A binder for this site on the 50S ribosomal protein L7ae-like protein from Bacillota has a mixed surface to cover. Hydrophobic side chains from helices and strands lie among charged ones, so the binder must bury the greasy patches without stranding a charge or a hydrogen-bonding group. All structures and outcomes here are model predictions, and none has been checked by experiment.

The target sequence: MYKKNMDKEKLEQMLNTSSKVVGSKQVLKGISDSTVRCVIVASDADAQIKKRIVAQAKAYGVEIVYVASKKRLGESAGVEVSAAAVGIVEAKA

The starting binder, 63 residues in three helices: STEEEFLELFQLLEEYFEERYGRSRRARRRMREFRSQFPTLFRLYRRNGPRAVVAVFEVILRN

Each mutant is made from the running best and compared with it. Replacements always refer to the binder.

## Positions 33, 44 and 55

What do E33K, L44A and A55E do together? They bring a large predicted loss, with no reliable bound structure. Binder E33 pairs with target R72, which lysine would repel. Alanine shortens binder L44's reach toward target C38, and glutamate puts a charge where binder A55 meets target I88. Any of these could be responsible.

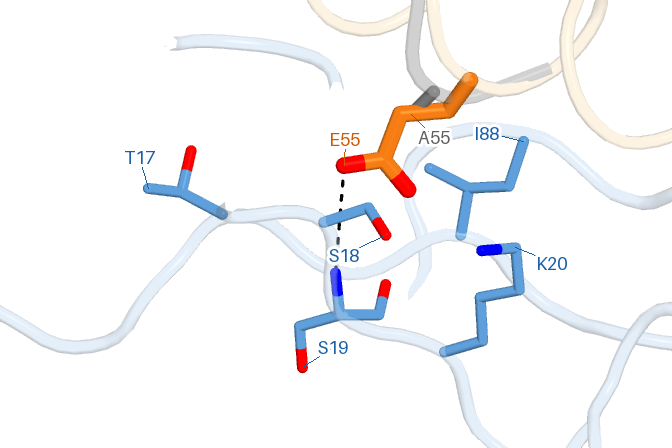
A55E near target S18, K20 and I88, with the old side chain gray, the new one orange and target residues blue. Here and below, any dashes link polar atoms that lie close in one sampled model; only those that persist from model to model count as bonds in the text.

## Positions 37, 47 and 51

How does Q37L, R47D and R51M fare? Predicted binding is about level, and the starting design stays. Leucine keeps contact with target V65 and methionine with target M14, but polar bonds to target Y66, T17 and E90 go. Aspartate even faces the like charge of target E63. The contacts do not explain why this costs so little.

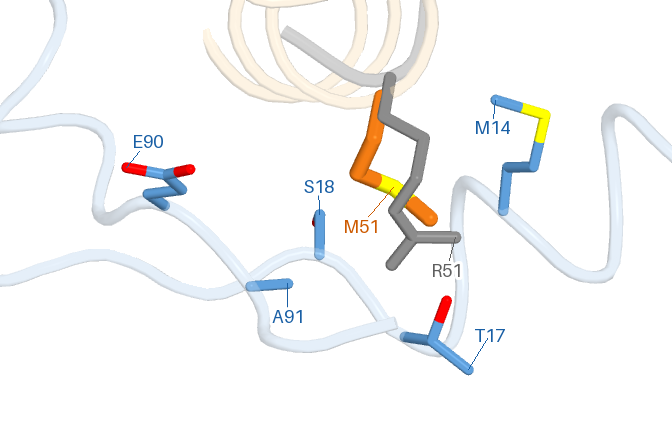
R51M near target M14, T17 and E90.

## Positions 30 and 55

What follows from R30D with A55M? The mutant roughly ties in silico and is set aside. The change at binder position 30 removes both repulsion and packing with target R72. Methionine keeps target I88 and also reaches S18, S19 and K20, so there seems to be room for a flexible, uncharged side chain.

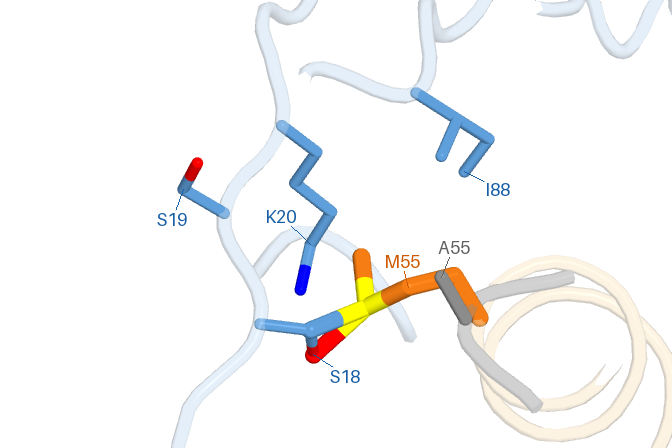
A55M near target S18, S19, K20 and I88.

## Positions 40 and 56

What happens with T40S and V56A? The pair is predicted to weaken binding and is dropped. In helix 3, binder V56 rests against target C38, I40 and V65, whereas alanine only grazes I40 and I88. Binder position 40 is marginal either way, so an underfilled hydrophobic patch is the likelier cause.

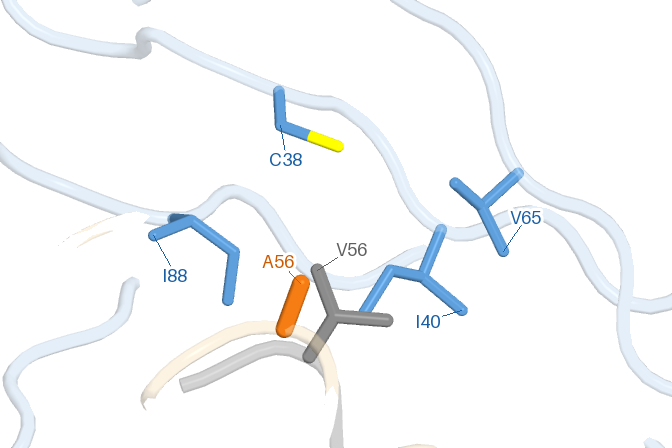
V56A near target C38, I40, V65 and I88.

## Positions 48, 51 and 58

Where do N48Y, R51V and E58Y lead? They produce a large predicted loss, and the binder shifts position. Binder R51 gives up target M14, T17 and E90, and binder E58 gives up target L15, S18 and K20. Neither new residue finds a lasting partner, while Y48 merely brushes target R37. Losing both helix 3 contact points may unseat the binder.

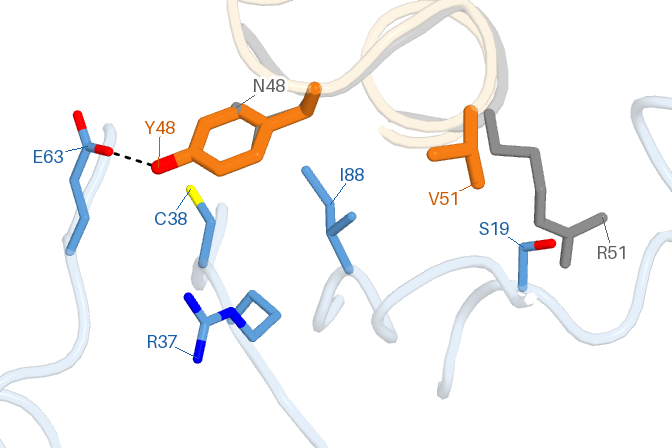
R51V and N48Y near target S19, R37, C38, E63 and I88, with the earlier binder superimposed on the mutant's pose.

## Positions 43, 44 and 59

What comes of R43H, L44R and V59I? The mutant underperforms badly in silico, and its placement is uncertain. Histidine is a poor substitute in binder R43's salt bridge to target E63. Arginine brings charge to binder L44's spot on target C38, and isoleucine may crowd target I40 and V86. Their separate effects are unknown.

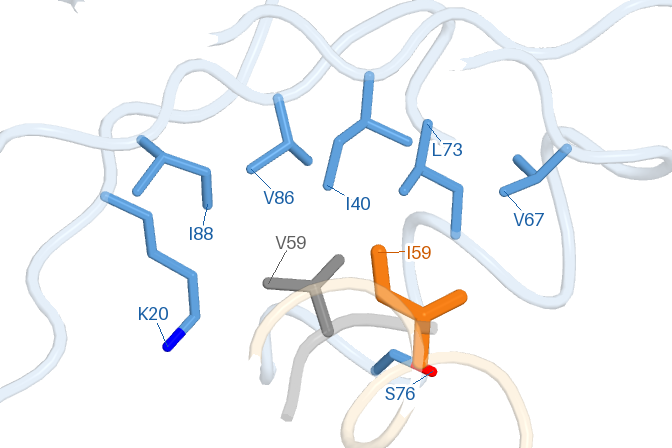
V59I near target I40, S76 and V86.

## Positions 13 and 16

How does helix 1 take L13K and Y16V? Binding is predicted to weaken sharply, with no dependable docking. Both original residues lie against target L11, and the tyrosine also touches target L15 and hydrogen-bonds to E12. Lysine plausibly suits the hydrophobic contact poorly, while valine is short and cannot make that bond.

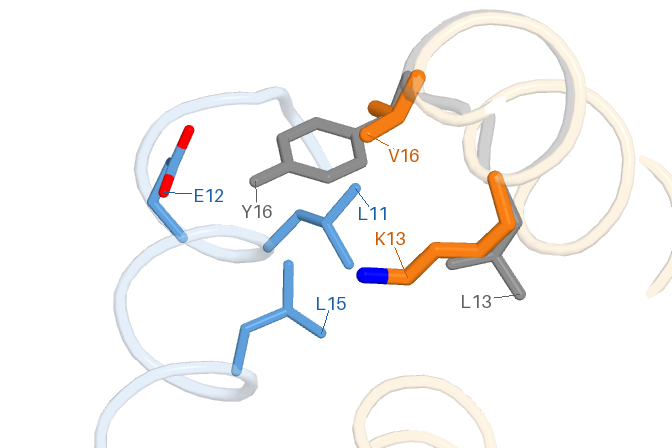
Y16V and L13K near target L11, E12 and L15, with the mutant superimposed on the earlier design's pose.

## Positions 8, 43 and 51

What is the effect of E8K, R43F and R51K? It is a large predicted loss. Binder position 8 has little contact before or after, but phenylalanine forfeits the salt bridge to target E63. K51 keeps target M14 without bonding to T17 or E90. The earlier mutant with M51 loses those bonds at no net cost, which casts more suspicion on R43F.

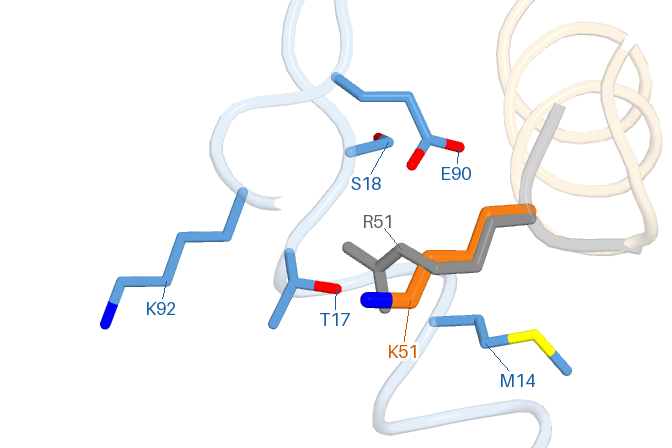
R51K near target M14, T17 and E90.

## Positions 16, 37 and 57

What do Y16F, Q37E and F57K yield? The mutant falls far behind in silico and has no trustworthy bound arrangement. Phenylalanine lacks the hydroxyl that bonds to target E12. The other replacements put charges against target V65 and L15, where burying them could be costly. The starting design remains the running best.

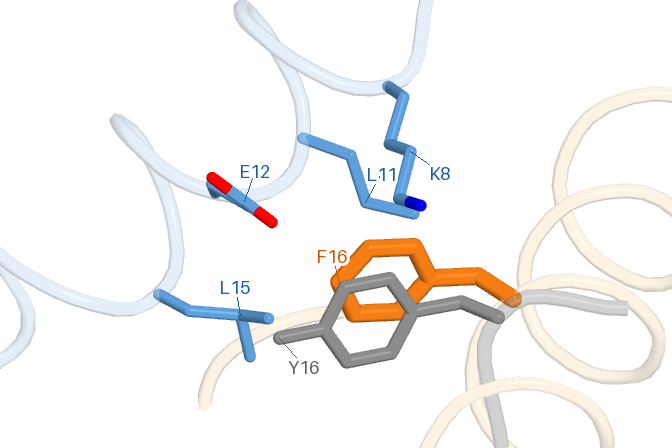
Y16F near target K8, L11, E12 and L15.

## Positions 11 and 46

How do Q11R and R46L compare? They give a predicted gain and are carried forward. Neither position holds a steady contact before or after. Elsewhere, binder E58 gains a hydrogen bond to the target N16 backbone and loses its salt bridge to K20, and helix 1 sheds some packing. These contacts offer no clear explanation.

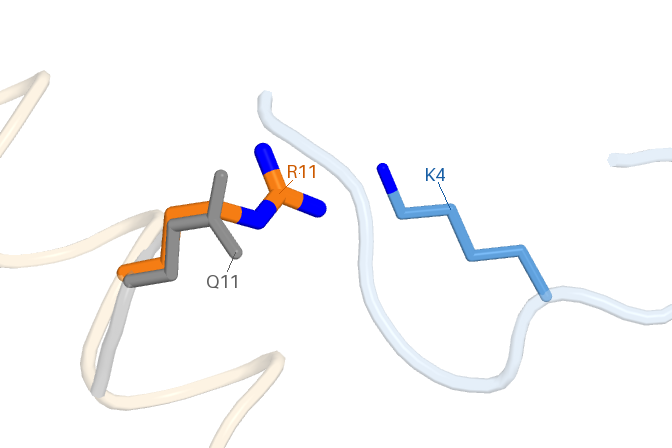
Q11R near target K4.

## Positions 47 and 58

What about R47K with E58L? This mutant underperforms the new running best in silico. Lysine preserves the salt bridge to target E63, and leucine the packing on target L15. However, hydrogen bonds to the target backbone at G61 and N16 disappear, which may account for the loss.

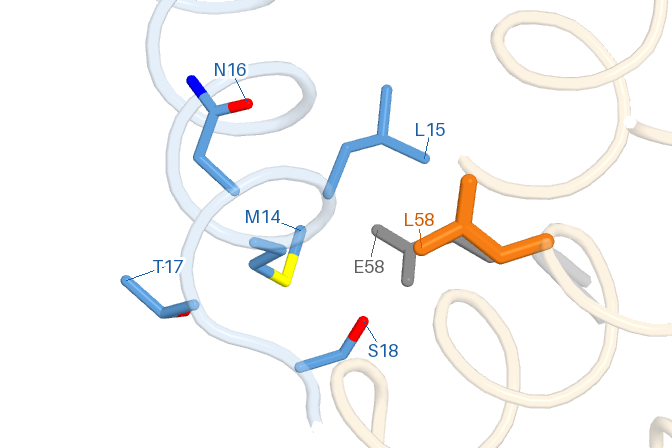
E58L near target L15, N16 and S18.

## Positions 47 and 56

What does R47K do alongside V56W? The result is a steep predicted loss, with no convincing complex. Lysine at 47 still allows docking in the previous mutant, so tryptophan is the main suspect. It is probably too bulky for the space that valine fills against target C38, I40 and V65.

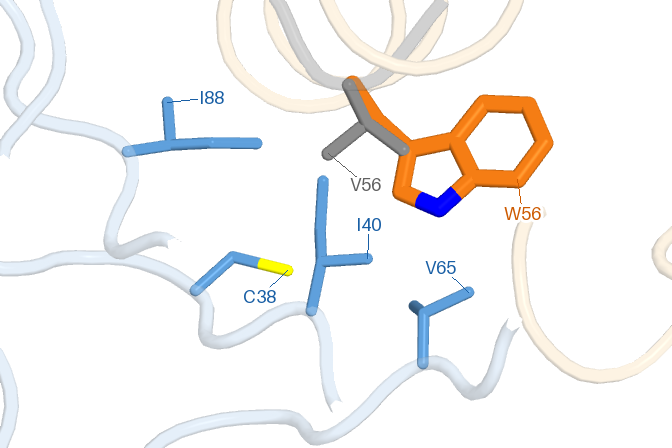
V56W near target C38, I40, V65 and I88.

## Positions 47 and 51

How do R47M and R51N play out? They are predicted to weaken binding greatly. Methionine lets go of target G61 and E63, while asparagine trades target M14, T17 and E90 for A91. Since the mutant with D47 and M51 holds level, losing M14 may matter more than losing the polar bonds.

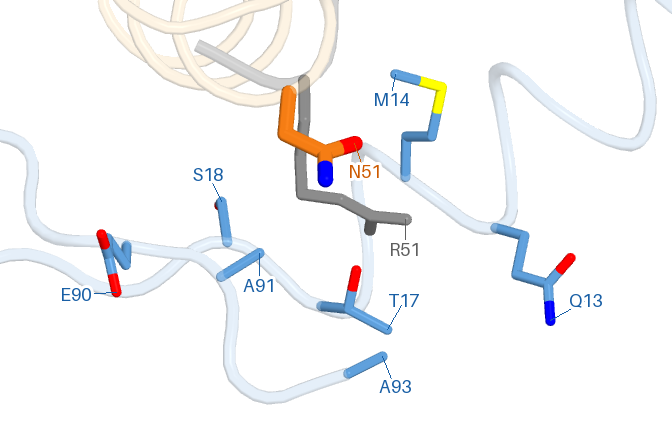
R51N near target M14, T17, E90 and A91.

## Positions 19 and 37

What changes with E19Y and Q37V? The mutant shows a predicted loss and is left behind. Tyrosine gives up the salt bridge to target K8. Valine keeps target V65 but loses the packing and backbone hydrogen bond at Y66. The earlier L37 loses these too without a net penalty, so the salt bridge may be the larger factor.

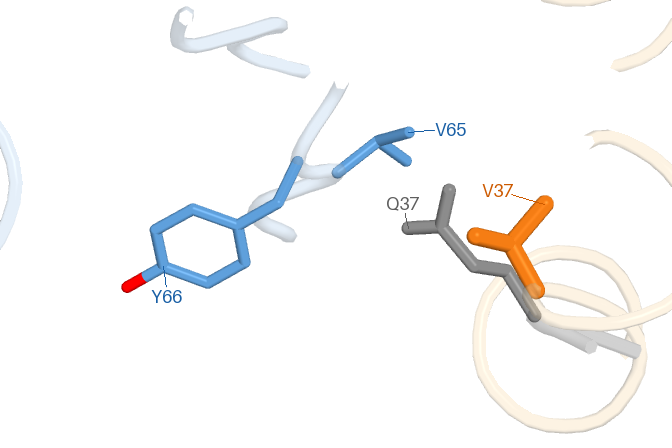
Q37V near target V65 and Y66.

## Positions 9 and 16

What is the result of L9F and Y16R? The pair outperforms the running best in silico and takes its place. Phenylalanine leaves target M6 and only skims L11. Arginine exchanges tyrosine's packing on target L11 and L15 for a salt bridge to E12. That charge pairing, impossible for the valine and phenylalanine tried at 16, is a plausible source of the gain.

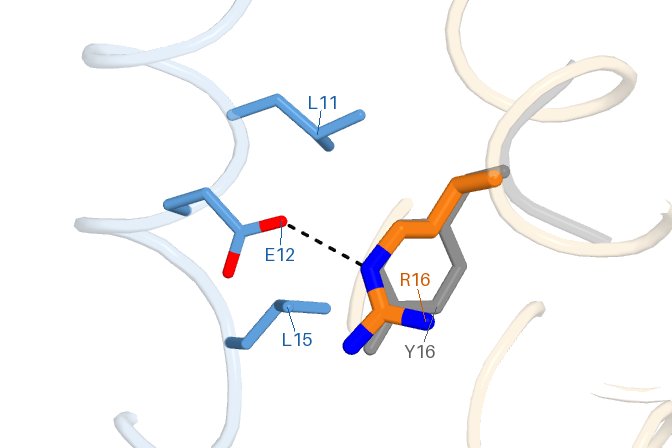
Y16R near target L11, E12 and L15.

## Positions 17, 26 and 58

What do F17A, R26E and E58R deliver? They are predicted to strengthen binding, and all are kept. Binder position 17 makes no stable contact, and E26 just grazes target R72. R58 retains packing on target L15 and replaces the bond to N16 with hydrogen bonds to the L15 backbone and S18. A long chain with a polar tip seems well suited here, though its share of the gain is not isolated.

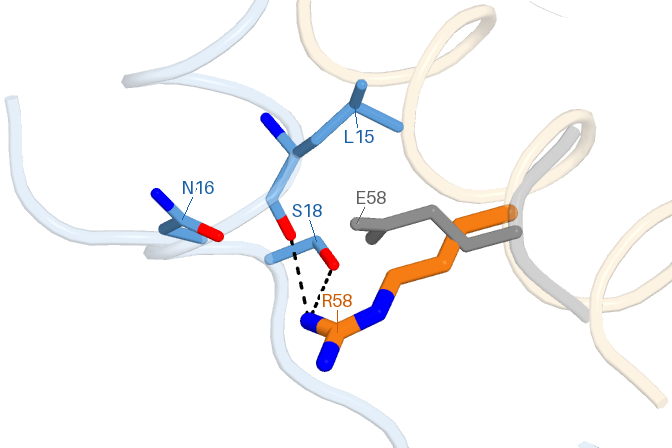
E58R near target L15, N16 and S18.

## What this target wants

The overall best carries L9F, Q11R, Y16R, F17A, R26E, R46L and E58R. It far outperforms the start in silico, and its interface is predicted with confidence.

Its sequence: STEEEFLEFFRLLEERAEERYGRSREARRRMREFRSQFPTLFRLYLRNGPRAVVAVFRVILRN

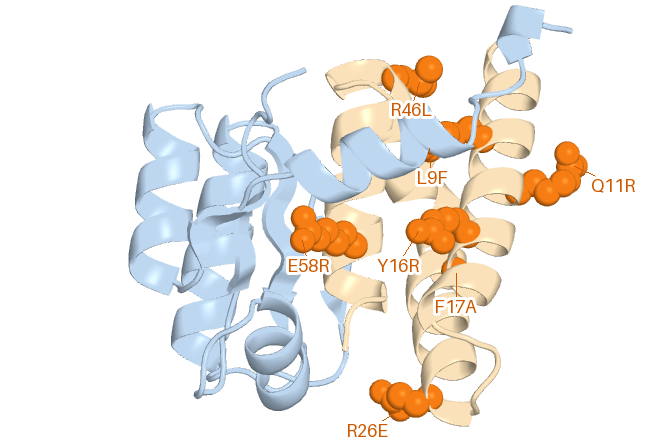
The final complex, with the target pale blue, the binder pale orange and side chains that differ from the start as orange spheres.

The predictions favor a hydrophobic center of closely fitted side chains. Binder V56 covers target C38, I40, V65 and I88, flanked by binder L44, A55, V59 and I60. Binder L12, L13, V54 and F57 cover the target helix bearing L11, M14 and L15.

Around that center, they favor complementary charges: binder R16 and R20 for target E12, E19 for target K8, E33 for target R72, and R43 for target E63. Position 51 appears to need a long side chain against target M14, such as arginine or methionine. Position 58 does best in a design where arginine both packs and hydrogen-bonds.

The models argue against a much smaller or larger residue at 56, new charges on the hydrophobic contacts, and removing the salt bridges at 19, 33 and 43. Because every mutant combines replacements, these preferences remain inferences about individual positions.